The target was a putative universal stress family protein from Nitrososphaeraceae.

Target sequence: MVRESSIQKILVGVDGSPSSDKAVEDAINLAKMTSAELVFVHVIEDIKMGGVIGARARYGDVKLVEGYNRARKESALQWMKRYEEQASKANLEARREILYDTGKSVTGMIVEYAEKNAVDLIVVGTRGLSSFKRLLLGSVASGVSNHAPCPVLVAR

Starting minibinder sequence: QRLVLPIEAADGSSMILIFSPRRPYGIERTAVNLMRLFKRAGDRRAARSLLREVLSNPLSSPSIRRAVARAAQ

Predicted structure:
């Protein structure tokens, strides 16, 4: 049957970096051949994990937290729109998802999304700079590769 | 143990295809589609790199070896 031999949904984990740009490029090229839907996923990390803003959030400064999250979302929307435009120029169906990490890791959020949404392939970038072996792998790429419900393509 | 397939393209860029042994779903399909992508793009280096890595990796199943080799033709 046609569906068993094709990739229908590709998740691309993105953070606006050059590494993410490469991941998007590779995912688009693969989607062009397979007619897969692209889902660009960005995870906004929980600010309670550290820093001055994390400390203020724990003390109940709701307006500071909301302002920080809004700025992060607005920034992400800007560069994710560029990716959606690239997919549109390639005549691909694409959408974006911004997830808020509420206690899971970035890896956990991506893996859970992939499981719940029947993702067939996850594409992520890795660091572009490395003084050691080219086979690994930032913490997100490594974590996703270990736990994903589907294959992972790491773009470099 | 994870199947890890590093692929080198003609322009010097690379990809790494990785699959978890807990969920072997989809790796053969993905590898075949990558081979077809490389052939259609005319990237013979990437096509040969993928085939070489699949055939030389002891964790590659007979099924993925046959499927990728067929797609390389």
């Amino acid at each position: 049957m046609v569906r068993e031999s094709s990739i229908q949904k590709i998740l691309v984990g993105v953070d606006g970096s050059p590494s993410s740009d490469k991941a998007v490029e590779d995912a688009i090229n693969l989607a062009k051949m397979t007619s897969a839907e692209l889902v660009f996923v960005h995870v906004i990390e929980d600010i309670k994990m550290g820093g001055v803003i994390g400390a203020r959030a724990r003390y109940g400064d709701v307006k500071l937290v909301e302002g920080y999250n809004r700025a992060r979302k607005e920034s992400a929307l800007q560069w994710m729109k560029r990716y959606e435009e690239q997919a549109s120029k390639a005549n691909l169906e694409a959408r974006r998802e911004i997830l808020y990490d509420t206690g899971k890791s970035v890896t956990g959020m991506i893996v859970e999304y992939a499981e719940k949404n029947a993702v067939d392939l996850i594409v992520v970038g890795t660091r572009g700079l490395s003084s050691f072996k080219r086979l690994l792998l930032g913490s997100v790429a490594s974590g996703v590769s270990n736990h994903a419900p589907c294959p992972v393509l790491v773009a470099r | 143990q994870r199947l890890v397939l590093p692929i080198e393209a003609a322009d010097g860029s690379s990809m790494i295809l990785i699959f978890s042994p807990r969920r072997p779903y989809g790796i053969e399909r993905t590898a075949v589609n990558l081979m077809r992508l490389f052939k259609r793009a005319g990237d013979r280096r990437a096509a040969r790199s993928l085939l070489r890595e699949v055939l030389s990796n002891p964790l590659s199943s007979p099924s993925i070896r046959r499927a990728v080799a067929r797609a390389a033709q």

All structures and binding effects here are model predictions, and experiments might show otherwise.

The first variant, L17S with Y25W, ranked far worse than the starting design. Binder L17, on the second strand, had rested against target L153, while Y25, in the binder's first helix, had no steady partner. The variant could not be placed reliably on the target. Trading a hydrophobic side chain for a small polar one was a plausible cause, though the tryptophan may have contributed.

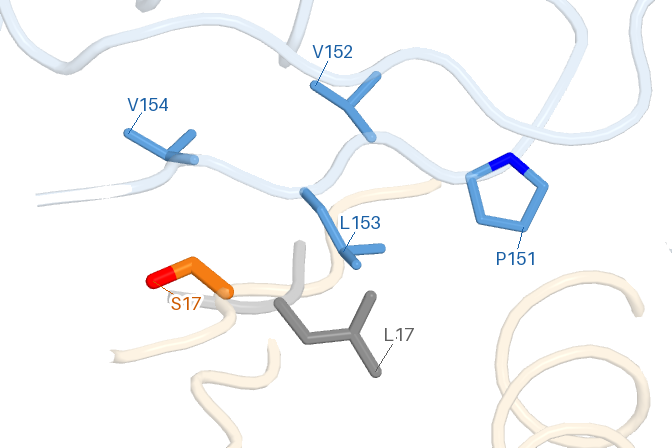
L17S near target V152 and L153, with the old side chain gray, the new one orange and target residues blue. Each close-up shows one of several predicted models, with close polar atoms joined by dashes; the description keeps to bonds found in a majority of the models.

S13Y with I27W was predicted to be very harmful. On the binder's strand, S13 had only grazed target K22 and R156, and on its helix I27 had leaned on target P151. No dependable binding arrangement emerged, so crowding by either large aromatic side chain remained a conjecture.

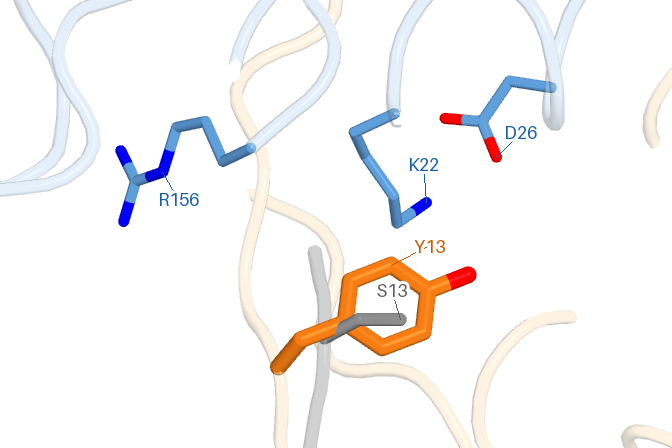
S13Y near target K22, D26 and R156, with the variant laid onto the earlier design's pose.

The pair L17M and I27A scored below the start, which was still the running best. Methionine kept the contact with target L153, but alanine no longer reached target P151. That lost packing may have mattered, as may the greater flexibility of methionine.

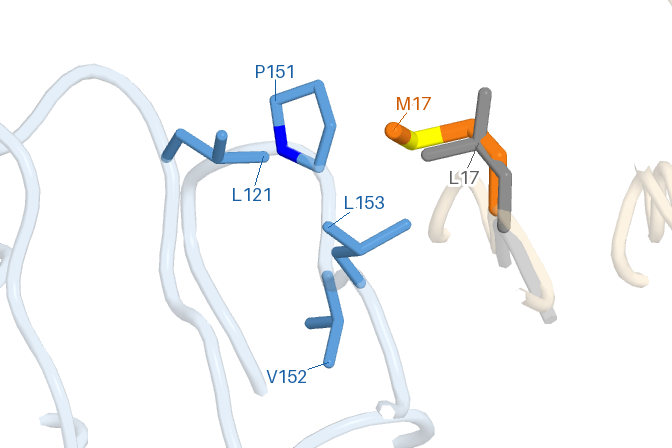
L17M beside target L121, P151 and L153.

With I18N and R29Q, the design was expected to be a much weaker binder. Asparagine preserved both the backbone hydrogen bond to target V152 and the contact with target S145, but put an amide where a hydrocarbon had been. On the helix, glutamine still touched target S5 while losing arginine's contact with S6 and its hydrogen bond to the E4 backbone. Either change could have been costly.

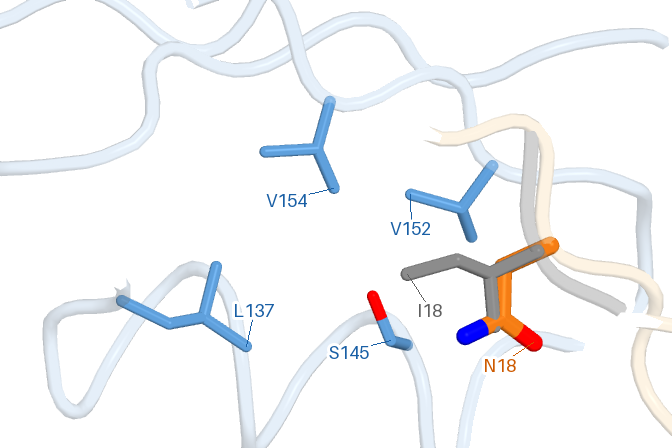
I18N among target L137, S145, V152 and V154.

A variant carrying L17F and R29S ranked worse than the start. Phenylalanine still lay against target L153, whereas the short serine only brushed target S5, S6 and I7. The cause could have been a looser hold on that N-terminal stretch or a poorer fit of the aromatic ring.

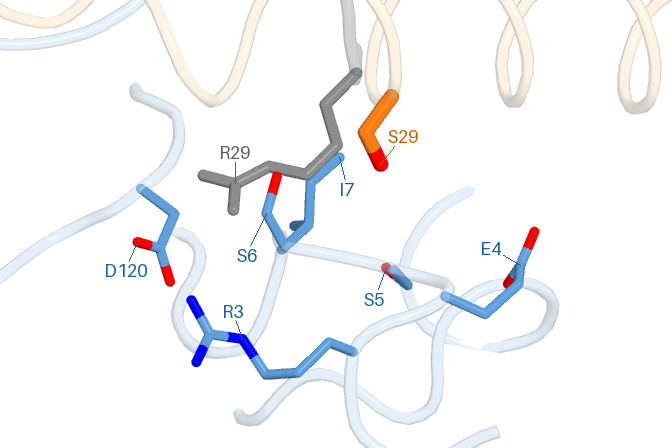
R29S beside target E4, S5, S6 and I7.

I18G and R29M together were predicted to be harmful. Glycine kept the backbone hydrogen bond to target V152 but had no side chain to set against S145, and methionine retained only target S5 among arginine's partners. Glycine also tends to destabilize strands, which may have added to the cost.

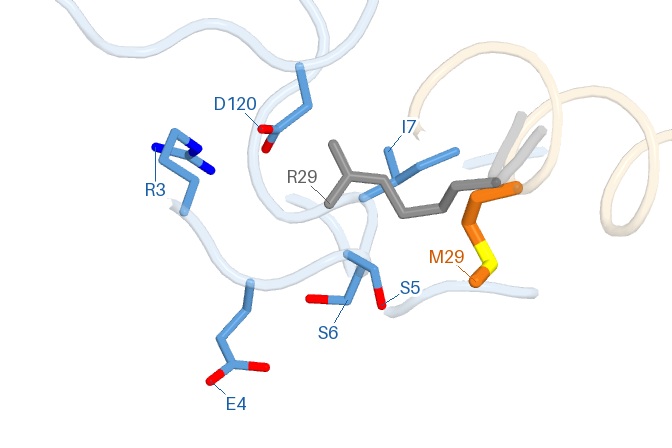
R29M near target E4, S5, S6 and D120.

Combining S13E with I16F gave a variant that scored below the start. Glutamate formed a salt bridge with target R156, and the packing at binder position 16 shifted from target R156 to V154, with the backbone bond to V154 intact. However, binder S14 lost its hydrogen bonds to R156, including the one between backbones. The new charge pair apparently did not make up for the frayed strand pairing.

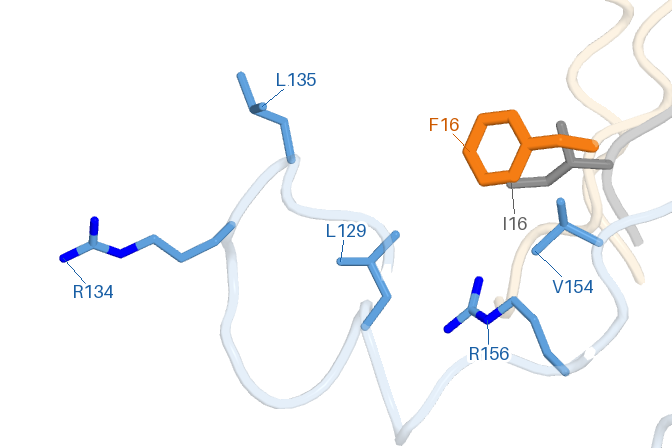
I16F among target L135, V154 and R156.

L17V alone was expected to make a weaker binder. Leucine had pressed against target L153, but valine, a carbon shorter, merely skimmed V152. Since valine is hydrophobic and well suited to strands, the likely shortcoming was its reach.

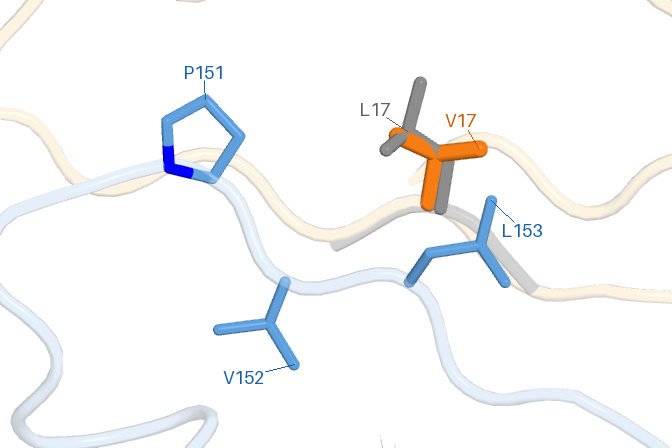
L17V opposite target P151, V152 and L153.

The helix mutations R36M and R40L were predicted to be harmless, though without benefit, and were not kept. Both new side chains lay against target M33, as the arginines had, suggesting that this contact did not need a charge. Elsewhere, binder I16 lost its packing with target R156, and binder S14 lost a hydrogen bond to it.

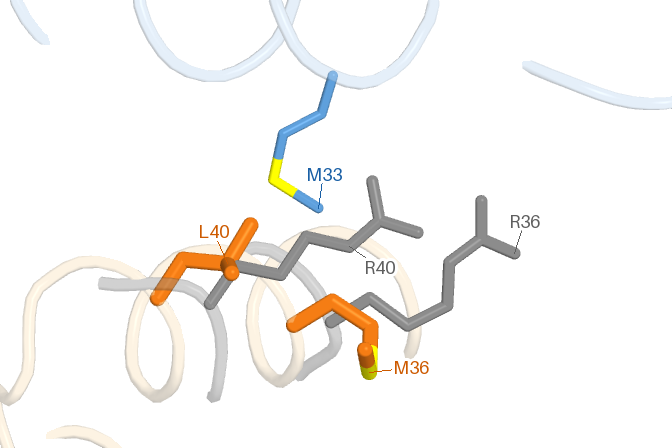
R36M and R40L around target M33.

N33A ranked better than the start and became the running best. The helix asparagine had sat against target T34, whereas alanine made only light contact with target I7, L30 and T34. Binder R29 also shifted its packing from target S5 to D120. Removing a polar amide from a largely hydrophobic patch may have helped, as may alanine's preference for helices.

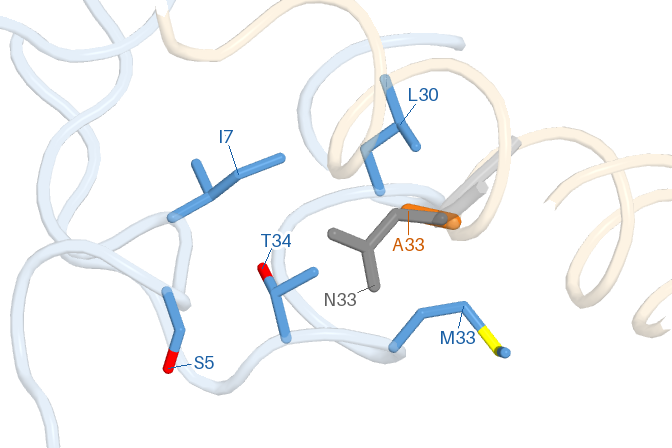
N33A facing target I7, L30, M33 and T34.

Adding I16T and R29A was predicted to be helpful, and both were carried forward. Threonine kept the backbone bond to target V154 but gave up the packing against R156. Alanine nestled against target S5, S6 and I7, without arginine's salt bridge to D120 or its hydrogen bond to the S6 backbone. Binder M15 also drew away from target D26. These changes, mostly losses, did not explain the improvement.

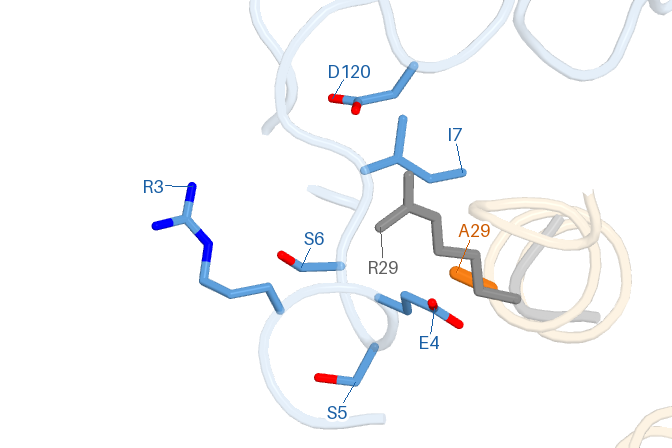
R29A beside target S5, S6, I7 and D120.

The reversal A29R ranked about level with the running best, so alanine stayed. Arginine recovered the salt bridge to target D120 and the hydrogen bond to the target's S6 backbone, while binder F19 lost contact with target P151. The polar bonds seemed to bring little net benefit, which pointed to I16T as the likelier source of the preceding gain.

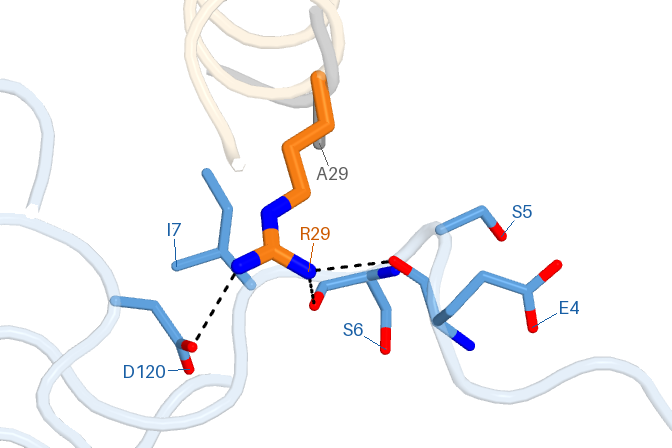
A29R near target S6, I7 and D120.

M15I with L37Y scored below the running best. On the strand, isoleucine kept target L153 and added D26. On the helix, tyrosine gained a hydrogen bond to target N29 and kept M33, but lost leucine's contact with L30. Binder L17 also parted from target L153, and binder R2 from target S145. Lost hydrophobic packing may have outweighed the additions, though neither mutation was tested alone.

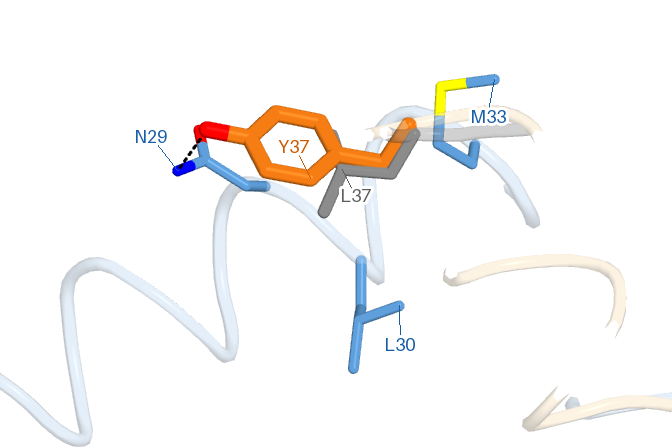
L37Y against target N29, L30 and M33.

A29Q and T30I were predicted to be neutral as a pair and were not retained. Glutamine touched only target I7, while isoleucine added target P151 to threonine's partners, I7 and L121. In the binder's loop, S20 gained contacts with target A148 and C150, and R22 formed a salt bridge with target E115. Losses may have offset these gains, since binder R2 and I18 no longer packed against target S145, nor binder I27 against P151.

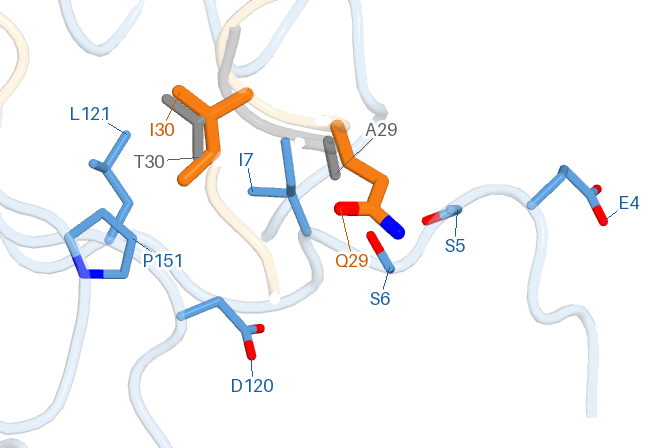
T30I and A29Q near target I7, D120, L121 and P151.

With R23Q and A29L, the variant was expected to be a stronger binder and became the running best. The loop arginine had scarcely reached target P149, but glutamine settled against C150 and P151. Leucine narrowed the contacts at binder position 29 to target I7, a hydrophobic match. Binder S20 and R22 again engaged target A148, C150 and E115, while binder F19 and I27 left target P151. Similar loop contacts had brought no net gain in the previous variant, so they were at most a partial explanation, and neither mutation could be credited alone.

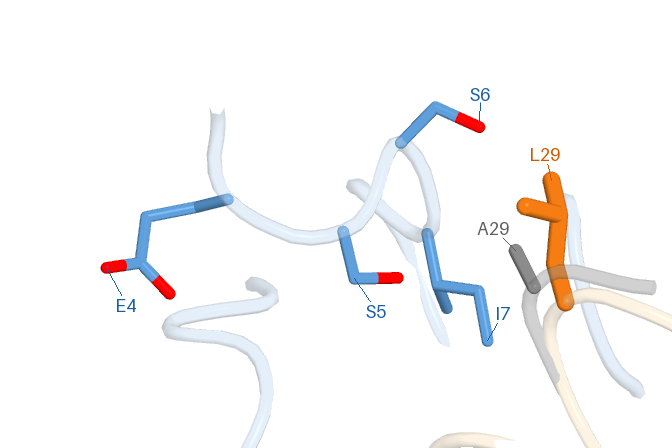
A29L alongside target S5, S6 and I7.

L17V combined with L34F ranked far worse than this running best. Valine again fell short of target L153. Phenylalanine, on the helix, kept target L30 and added L121, but the binder's loop lost its packing against target C150 and E115, even as other contacts formed. Valine had already been unfavorable alone, leaving the share due to phenylalanine uncertain.

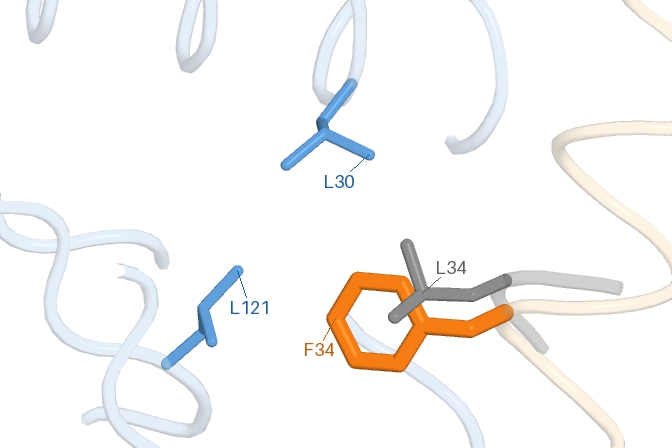
L34F near target L30 and L121, with the old binder laid onto the new pose.

The single mutation T16M scored about the same as the running best, and threonine was kept. Methionine maintained the backbone bond to target V154 and added packing against L137 and V154. Extra hydrophobic contact here apparently offered no net advantage.

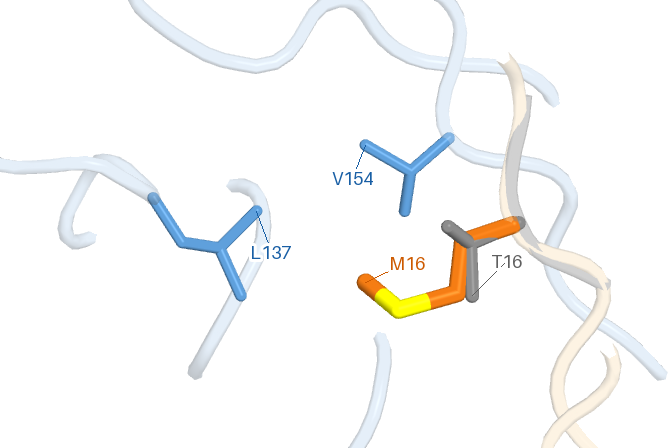
T16M beside target L137 and V154.

T16I with L29Q was predicted to be strongly harmful. Isoleucine kept the backbone bond and touched target L135 and R156, while glutamine only grazed target S5 and I7. Binder R22 lost its packing against target E115 and P149, although binder Q23 picked up P149. The result fitted the earlier hint that threonine suited position 16 better than isoleucine, but the loosened contact with I7 could also have contributed.

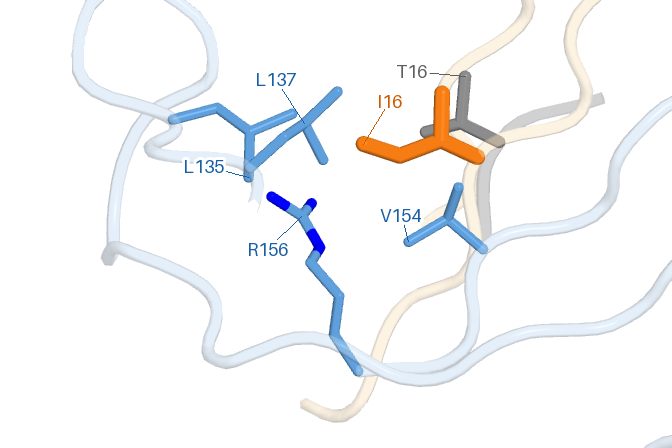
T16I among target L135, L137, V154 and R156.

The best design overall carried I16T, R23Q, R29L and N33A. It ranked far better than the start, and its interface was predicted with confidence.

Final sequence: QRLVLPIEAADGSSMTLIFSPRQPYGIELTAVALMRLFKRAGDRRAARSLLREVLSNPLSSPSIRRAVARAAQ

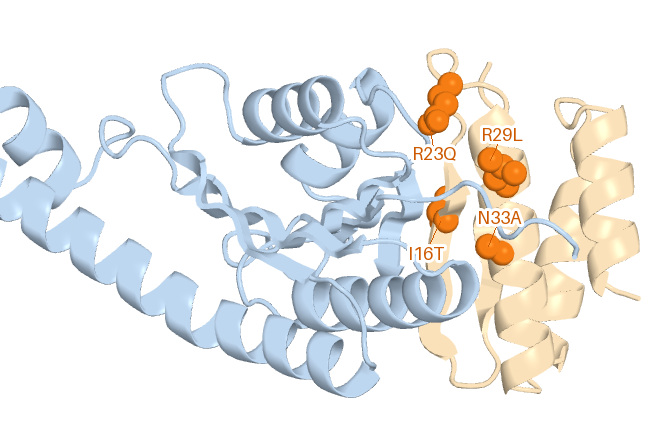
The final complex, with the target pale blue, the binder pale orange and the side chains that differ from the start as orange spheres.

For this target, the predictions favored a binder strand paired with the target's own, through backbone hydrogen bonds from binder positions 14, 16 and 18 to target R156, V154 and V152. Binder M15 and L17 covered target L153. Leucine was the preferred residue at 17, where every replacement appeared in a poorer variant, though only valine was tested alone. Threonine or methionine served at 16, and isoleucine remained the safest choice at 18.

On the binder's helix, the favored pattern was a small alanine at 33, threonine at 30 against target L121, and leucines at 29, 34 and 37 facing target I7, L30 and M33. A positive charge seemed dispensable at 29, 36 and 40. In the binder's loop, polar S20, R22 and Q23 met the target stretch from H147 to P151, with R22 also forming a salt bridge to target E115.

The predictions argued against shortening L17 and, less certainly because the mutations came in pairs, against glycine or asparagine at 18 and new aromatic rings along the interface. An added salt bridge or hydrogen bond was no assurance of stronger predicted binding, particularly when strand pairing or hydrophobic packing was lost alongside it.